The target is an AraC-type arabinose-binding/dimerisation domain-containing protein from Paenibacillus.

Target sequence: MNFHQLIPLVPLIDHIQTGSSSVAIESSPAKYQLIIVRQGHLTLNWDGHEPIICSQAYACHPDQGDYTLQVPRTKTVDYVIITYTMLPLEHIWTLQGHLTTLSEIKIHYMLD

Starting minibinder sequence: SDDDDDIIEIILKIIDENDDISDEDILFLYFLIAQLISKKSLSYESYEEIYDVFEETGDPDEVKKVIKRLSQ

Modelled complex:
């Protein structure tokens, strides 16, 4: 695999949103979103799916549909949503899912 | 802008601290950083140079240097 097969996956940023409260997000065809948590944690909810807890980053694919970001009422949360497009190329992977997971070791240490 | 600097620093921290992220996803994040810094589309050759430095060195400091140079 050489770079010529990767270049068409260069993201084109459409806009960037910041927030600290819960929000509903409507999906749009060919619009990808990277959720970045600057402080705290939040919950991603898709109807009919188990909630996903995110403390660093999550890449949303438009095929996942509409979702909500839920912020704990008693916590300070700061997040960013980067909305971008990808060129329509079928042989290069796009980012989707957790970029990190909250480890059991980190959770256990934080609860001590 | 200053807001973009905060975002860039977080993305760099994700790259540095996340052991489960693939090389393709790391390259995507570097390309995103380059676009945030330059505030415009970079040339094909610029993205190819970022890729080449990543593949040749595997060194985040070298990749950051080339991104900064190409984004001026």
């Amino acid at each position: 695999m050489n770079f010529h097969q990767l270049i068409p996956l260069v993201p084109l940023i459409d806009h960037i949103q910041t927030g600290s409260s819960s929000v509903a997000i409507e999906s749009s065809p060919a619009k990808y979103q990277l959720i970045i948590v600057r402080q705290g944690h939040l919950t991603l909810n898709w109807d009919g799916h188990e909630p996903i807890i995110c403390s660093q980053a999550y890449a949303c694919h438009p095929d996942q549909g509409d979702y909500t970001l839920q912020v704990p009422r008693t916590k300070t949360v700061d997040y960013v949503i980067i909305t971008y497009t990808m060129l329509p190329l079928e042989h290069i992977w796009t980012l989707q899912g957790h970029l990190t997971t909250l480890s059991e070791i980190k959770i256990h240490y934080m609860l001590d | 802008s200053d807001d973009d600097d905060d975002i860039i620093e977080i993305i760099l921290k994700i790259i540095d601290e996340n052991d489960d992220i693939s090389d393709e996803d790391i390259l995507f994040l570097y390309f995103l950083i380059a676009q945030l810094i330059s505030k415009k589309s970079l040339s094909y050759e610029s993205y190819e140079e970022i890729y080449d430095v990543f593949e040749e060195t595997g060194d985040p400091d070298e990749v950051k240097k080339v991104i900064k140079r190409l984004s001026q």

Every structure and every effect on binding described here is a computed prediction rather than a measurement.

If the binder carried P60L, would its predicted binding get stronger? No, it would weaken relative to the parent, meaning the best design so far, here the starting one. Position 60, in the binder's fourth helix, makes no steady target contact with either side chain, so contacts do not explain the loss. The rigid proline may help set the local fold.

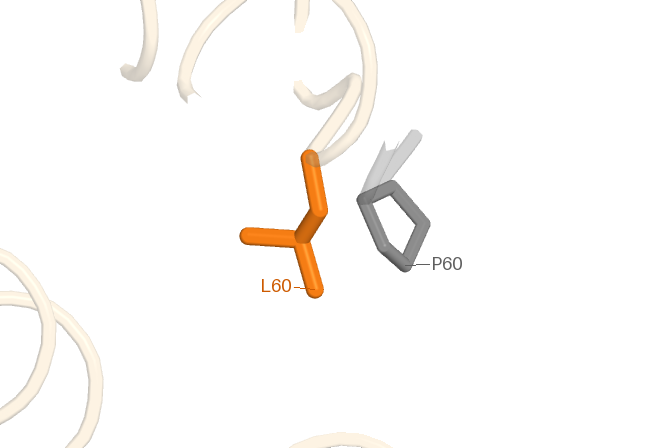
The binder's P60L swap, old side chain gray and new one orange, with no target residue (blue in these close-ups) near enough to draw. These views use one predicted model apiece and draw its polar contacts as dashes; the text goes by what most predictions agree on, which may be fewer bonds.

Is the L29K design a better binder than the parent? No, it is predicted to be far poorer. L29, in the second helix, only grazes the target's L34 and L95, yet with lysine no reliable complex emerges. A charge here may disturb the binder's own packing as well as the greasy surface opposite.

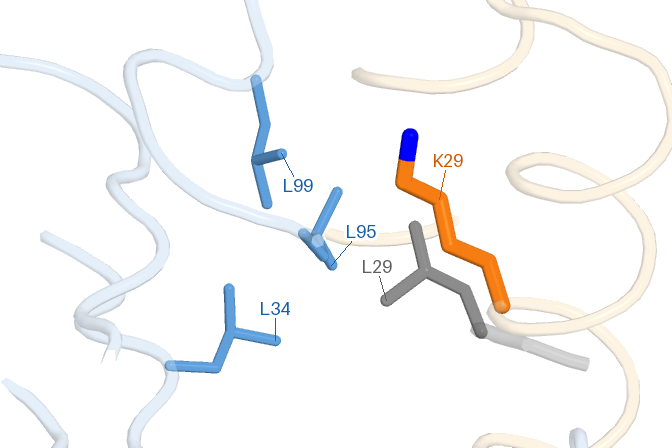
The L29K swap beside the target's L34, L95 and L99.

Does Y47A compromise recognition of the target? Yes, predicted recognition suffers. Y47, in the third helix, rests against the target's F3 and V10. Alanine just brushes V10, and the binder sits differently, suggesting that the large ring helps position it.

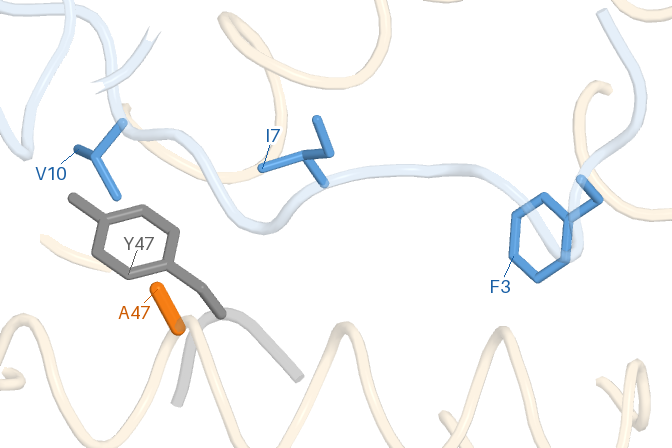
The Y47A swap with the target's F3, I7 and V10.

Would the I11N design outcompete the parent for the target? No, it would be expected to lose by a wide margin. I11, in the first helix, lies against the target's I36, and with asparagine the binder's placement becomes uncertain. A polar amide probably finds no hydrogen-bond partner in this hydrophobic spot.

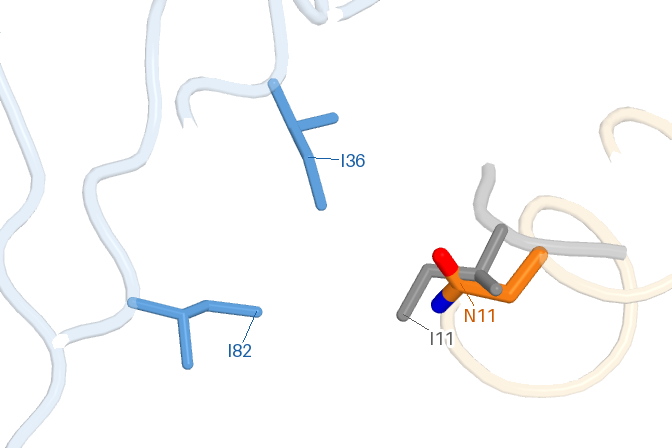
The I11N design overlaid on the parent's pose, near the target's I36 and I82.

Are L27K, L29K and Y44F tolerated together without loss of affinity? No, predicted affinity falls sharply, and no convincing pose remains. In the parent, both second-helix leucines touch the target lightly, L27 at its L6, while third-helix Y44 meets the target's F3, H4 and I7 and hydrogen-bonds to H4. L29K was very damaging alone, so the other swaps cannot be judged.

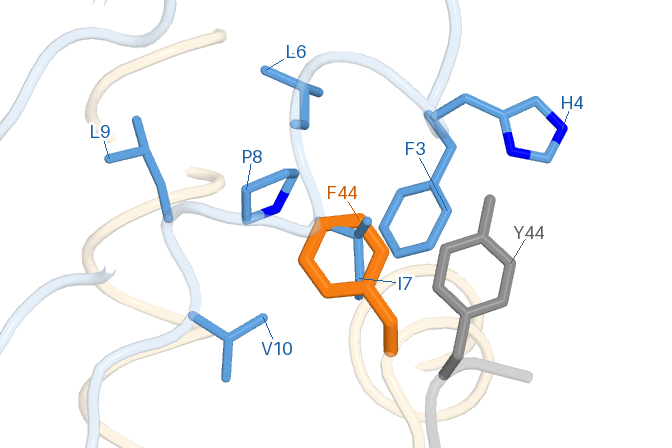
The Y44F swap overlaid on the parent's pose, with target residues including F3, H4 and I7.

Would binding get stronger if the binder carried L36K? No, it is predicted to weaken. L36, in the second helix, contacts the target's I13. Lysine keeps that contact and reaches the target's I16, while the binder's F28 loses the target's L95. Lysine's carbon chain can pack, but its charged tip probably suits these isoleucines poorly.

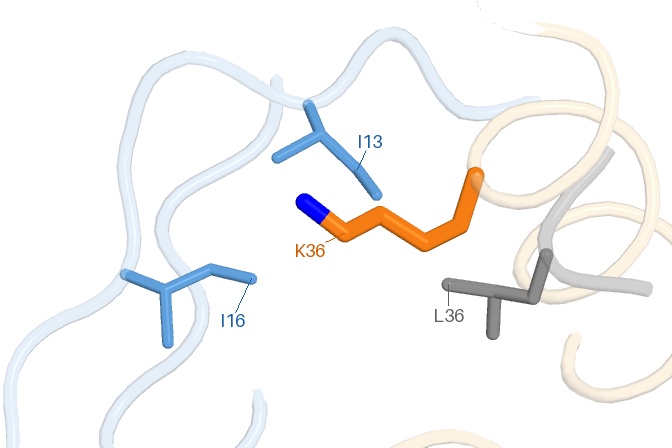
The L36K swap beside the target's I13 and I16.

Does Y47M make a better binder than the parent? No, the prediction is that it is probably poorer. Methionine meets the target's F3 and V10 just as tyrosine does, although the binder's F31 loses touch with V10. A flexible chain may support this patch less well than a ring.

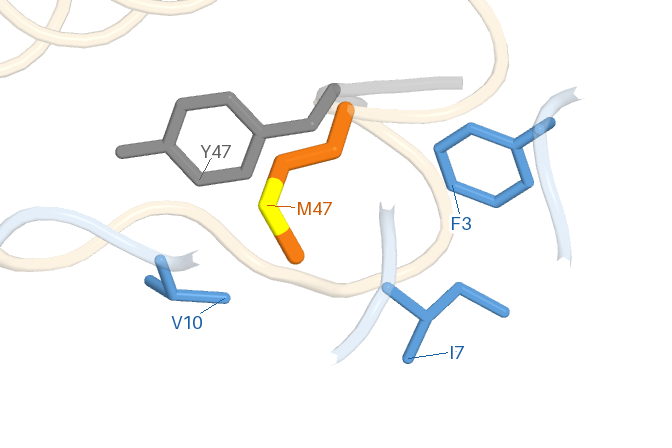
The Y47M swap with the target's F3, I7 and V10.

Do F31Y, L36F and E48D together compromise recognition? No, predicted recognition is about the same. In the second helix, Y31 keeps the target's V10 and P11 but loses F3, while the larger F36 adds the target's I16 and I82 to I13. In the third helix, the shorter D48 gives up the target's F3. Gains and losses may cancel, and the parent stays.

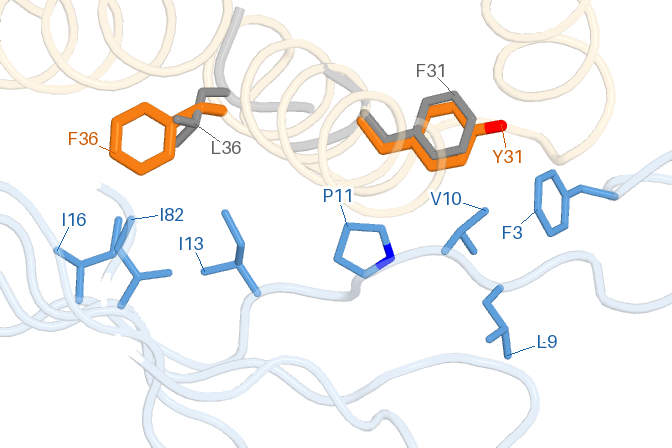
The F31Y and L36F swaps with target residues including V10, P11, I13, I16 and I82.

Would a design with L32R, Y47I and Y51R outcompete the parent? No, it is predicted to lose badly and cannot be placed with confidence. In the parent, second-helix L32 covers the target's P11 and I13, and third-helix Y47 and Y51 between them cover its F3, L6 and V10. Arginines plausibly suit these nonpolar partners poorly, but no single swap can be blamed.

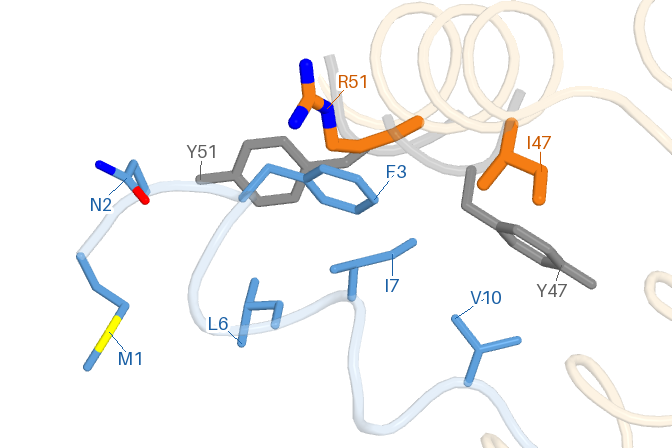
The Y51R and Y47I swaps overlaid on the parent's pose, with target residues including F3, L6 and V10.

Can the binder take F28V, F31H and L32K without losing affinity? No, the computed loss is large, with no dependable pose. In the parent, these second-helix residues all meet the target's P11, with F28 also reaching its Y84, M86 and L95. Shrinking one while making the others polar or charged probably dismantles a hydrophobic cluster.

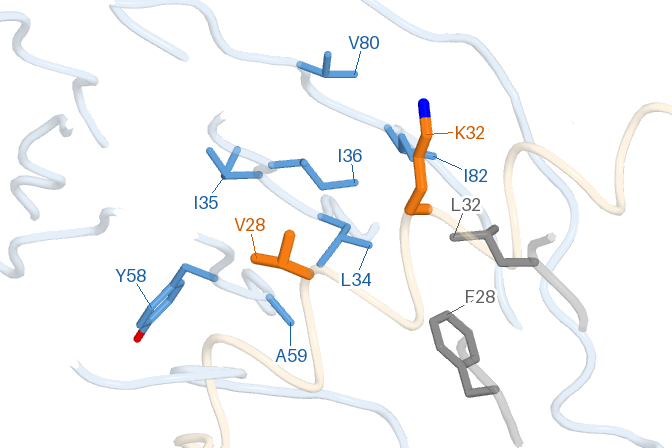
The F28V and L32K swaps overlaid on the parent's pose, with target residues including L34, I36, V80 and I82.

If the binder carried E48R, would its binding get stronger? Yes, it is predicted to strengthen, and this design becomes the parent. Third-helix E48 lies against the target's F3, whereas arginine lightly touches its Q5, L6 and I7. The binder's Y44, Y47 and Y51 also let go of F3. The long, positive side chain may favor another arrangement of the target's N-terminal segment, though the contacts alone do not explain the gain.

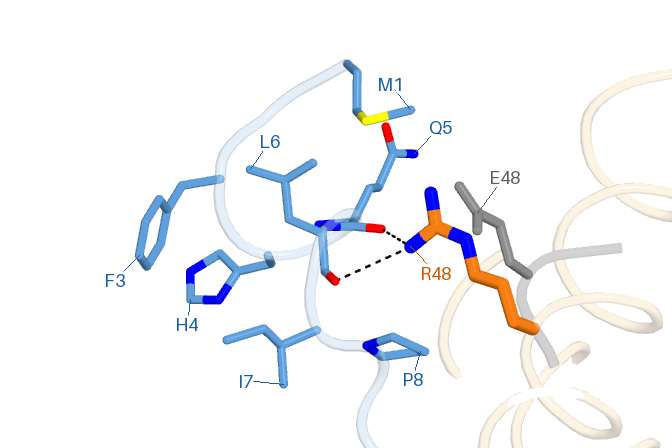
The E48R swap with target residues including F3, Q5, L6 and I7.

Is the Y47I design a better binder than this new parent? No, it is modelled as far poorer. Both side chains contact the target's V10, so the contacts offer no explanation. Taken with alanine and methionine, the result suggests that position 47 needs tyrosine's shape or hydroxyl, beyond simple hydrophobicity.

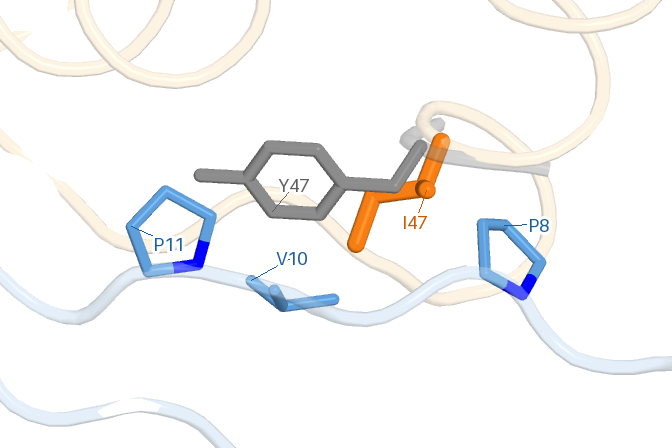
The Y47I swap beside the target's P8, V10 and P11.

Does F31Y on its own compromise recognition? No, predicted recognition is essentially unaffected. Either ring sits against the target's V10 and P11, so there seems to be room for the hydroxyl but no reward for it. The parent keeps F31.

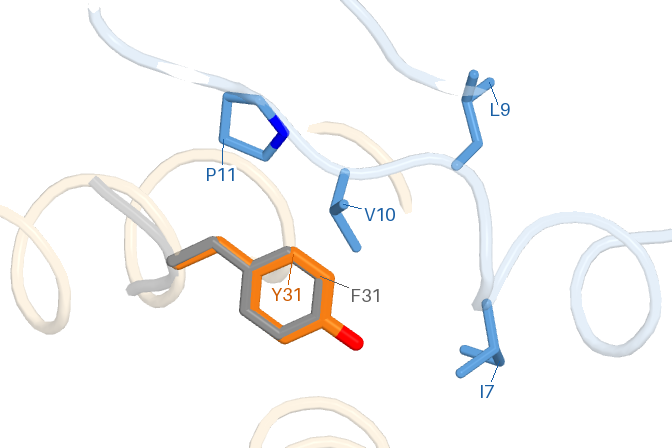
The F31Y swap with the target's I7, L9, V10 and P11.

Would a design with D4Y, D6S and I7V outcompete the parent? Yes, it is predicted to, and all three swaps carry forward alongside E48R. In the binder's opening loop, Y4 settles against the target's I16, which aspartate only skimmed. In the first helix, S6 turns a glancing contact with the target's R38 into a hydrogen bond, and V7 meets the target's I36 as well as V80. The binder's D3 loses its salt bridge to R38, and its Q35 loses the target's L12. The new contacts plausibly outweigh these losses, but the credit belongs to the group.

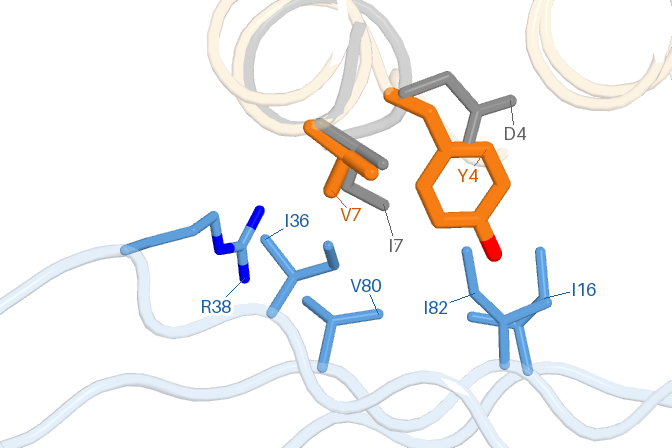
The I7V and D4Y swaps with the target's I16, I36, R38, V80 and I82.

Is L29P tolerated without loss of affinity? No, predicted affinity drops steeply. Leucine's light contacts with the target's L34 and L99 vanish, the binder's N18 loses its hydrogen bond to the target's T100 backbone, and its E24 leaves the target's W93. Proline lacks a backbone NH and probably distorts the second helix. Like lysine, it may also disrupt packing that leucine supplies.

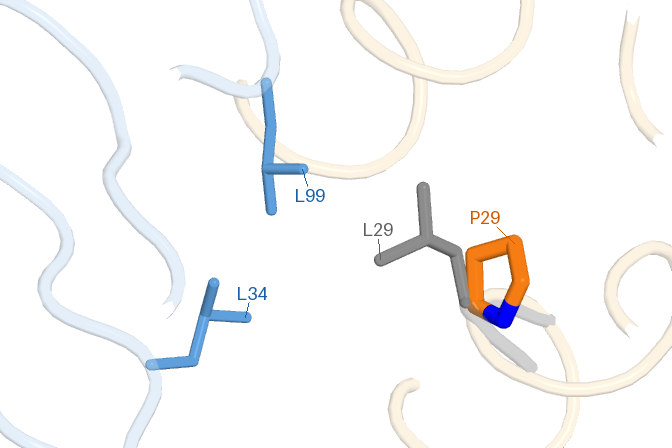
The L29P swap beside the target's L34 and L99.

With A34G, would binding get stronger? No, it is expected to weaken greatly. Neither residue at this second-helix position steadily touches the target, though the binder's F31 loses the target's P8. Glycine's flexibility may loosen the helix that presents the main binding residues.

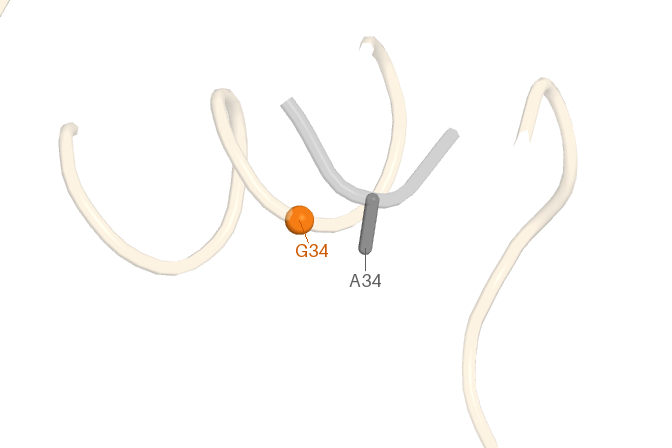
The binder's A34G swap, with no target residue near enough to draw.

Do I15V, I21L and F28V make a better binder than the parent? No, the two are predicted to be on par, so the parent stays. First-helix position 15 remains off the interface, while L21, in the following loop, begins to graze the target's L95 and L99. V28 keeps the target's P11, M86 and W93 but loses Y84 and L95. Gains elsewhere, including the binder's I11 against the target's L34 and I36, may compensate.

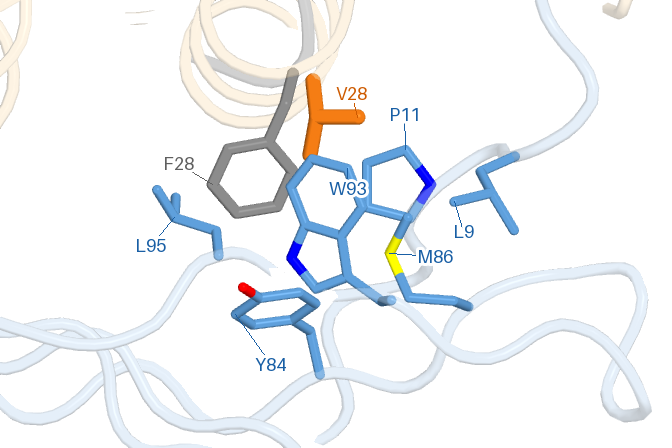
The F28V swap with target residues including P11, Y84, M86, W93 and L95.

Do F28L, F31I and Y44A compromise recognition? Yes, predicted recognition is severely compromised. L28 retains phenylalanine's partners, but I31 loses the target's P8 and V10, keeping only P11, and A44 no longer reaches P8. That points toward the rings removed at 31 and 44, although none of these swaps is tested alone.

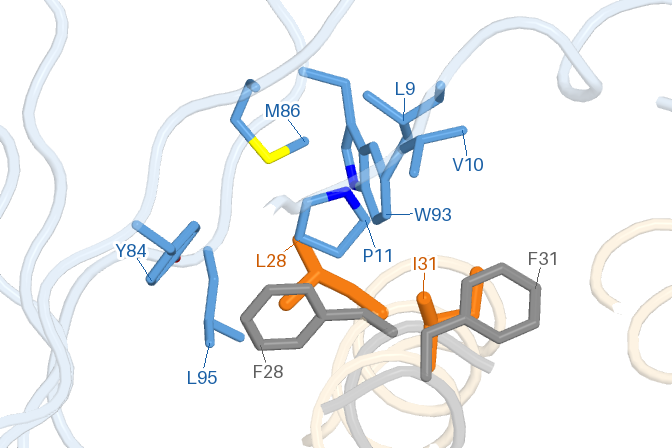
The F28L and F31I swaps with target residues including V10, P11, Y84, M86 and W93.

The best design overall carries D4Y, D6S, I7V and E48R. It is predicted to bind far better than the starting design, with a confidently modelled interface.

Final sequence: SDDYDSVIEIILKIIDENDDISDEDILFLYFLIAQLISKKSLSYESYREIYDVFEETGDPDEVKKVIKRLSQ

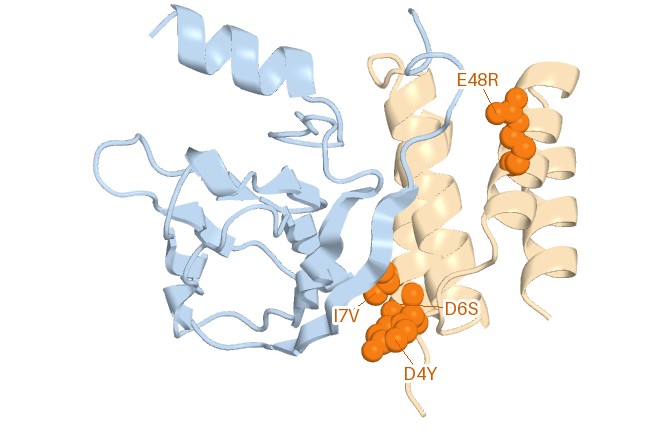
The final complex, target pale blue and binder pale orange, with side chains that differ from the start as orange spheres.

For this target, the predictions favor a broad hydrophobic face centered on the binder's second helix. There F28, F31 and L32 surround the target's P11, L36 meets its I13, and the amide of Q35 hydrogen-bonds to the backbone of both. Position 31 accepts phenylalanine or tyrosine, while valine at 28 and phenylalanine at 36 are tolerated, at least alongside other swaps.

On one flank, the predictions favor the binder's Y4, S6 and V7 as a set, facing the target's I16, R38, I36 and V80. Hydrophobic I10 and I14 and hydrogen-bonding N18 extend that side of the binder. On the other flank, they favor tyrosine at 47 against the target's V10 and arginine at 48, which in the final model hydrogen-bonds to the backbone of the target's L6, while Y44 covers the target's P8.

The predictions disfavor lysine at binder positions 29 and 36, asparagine at 11, and stripping several large hydrophobic side chains at once. They also favor keeping L29, A34 and P60, which have little or no contact with the target but probably hold the binder in shape.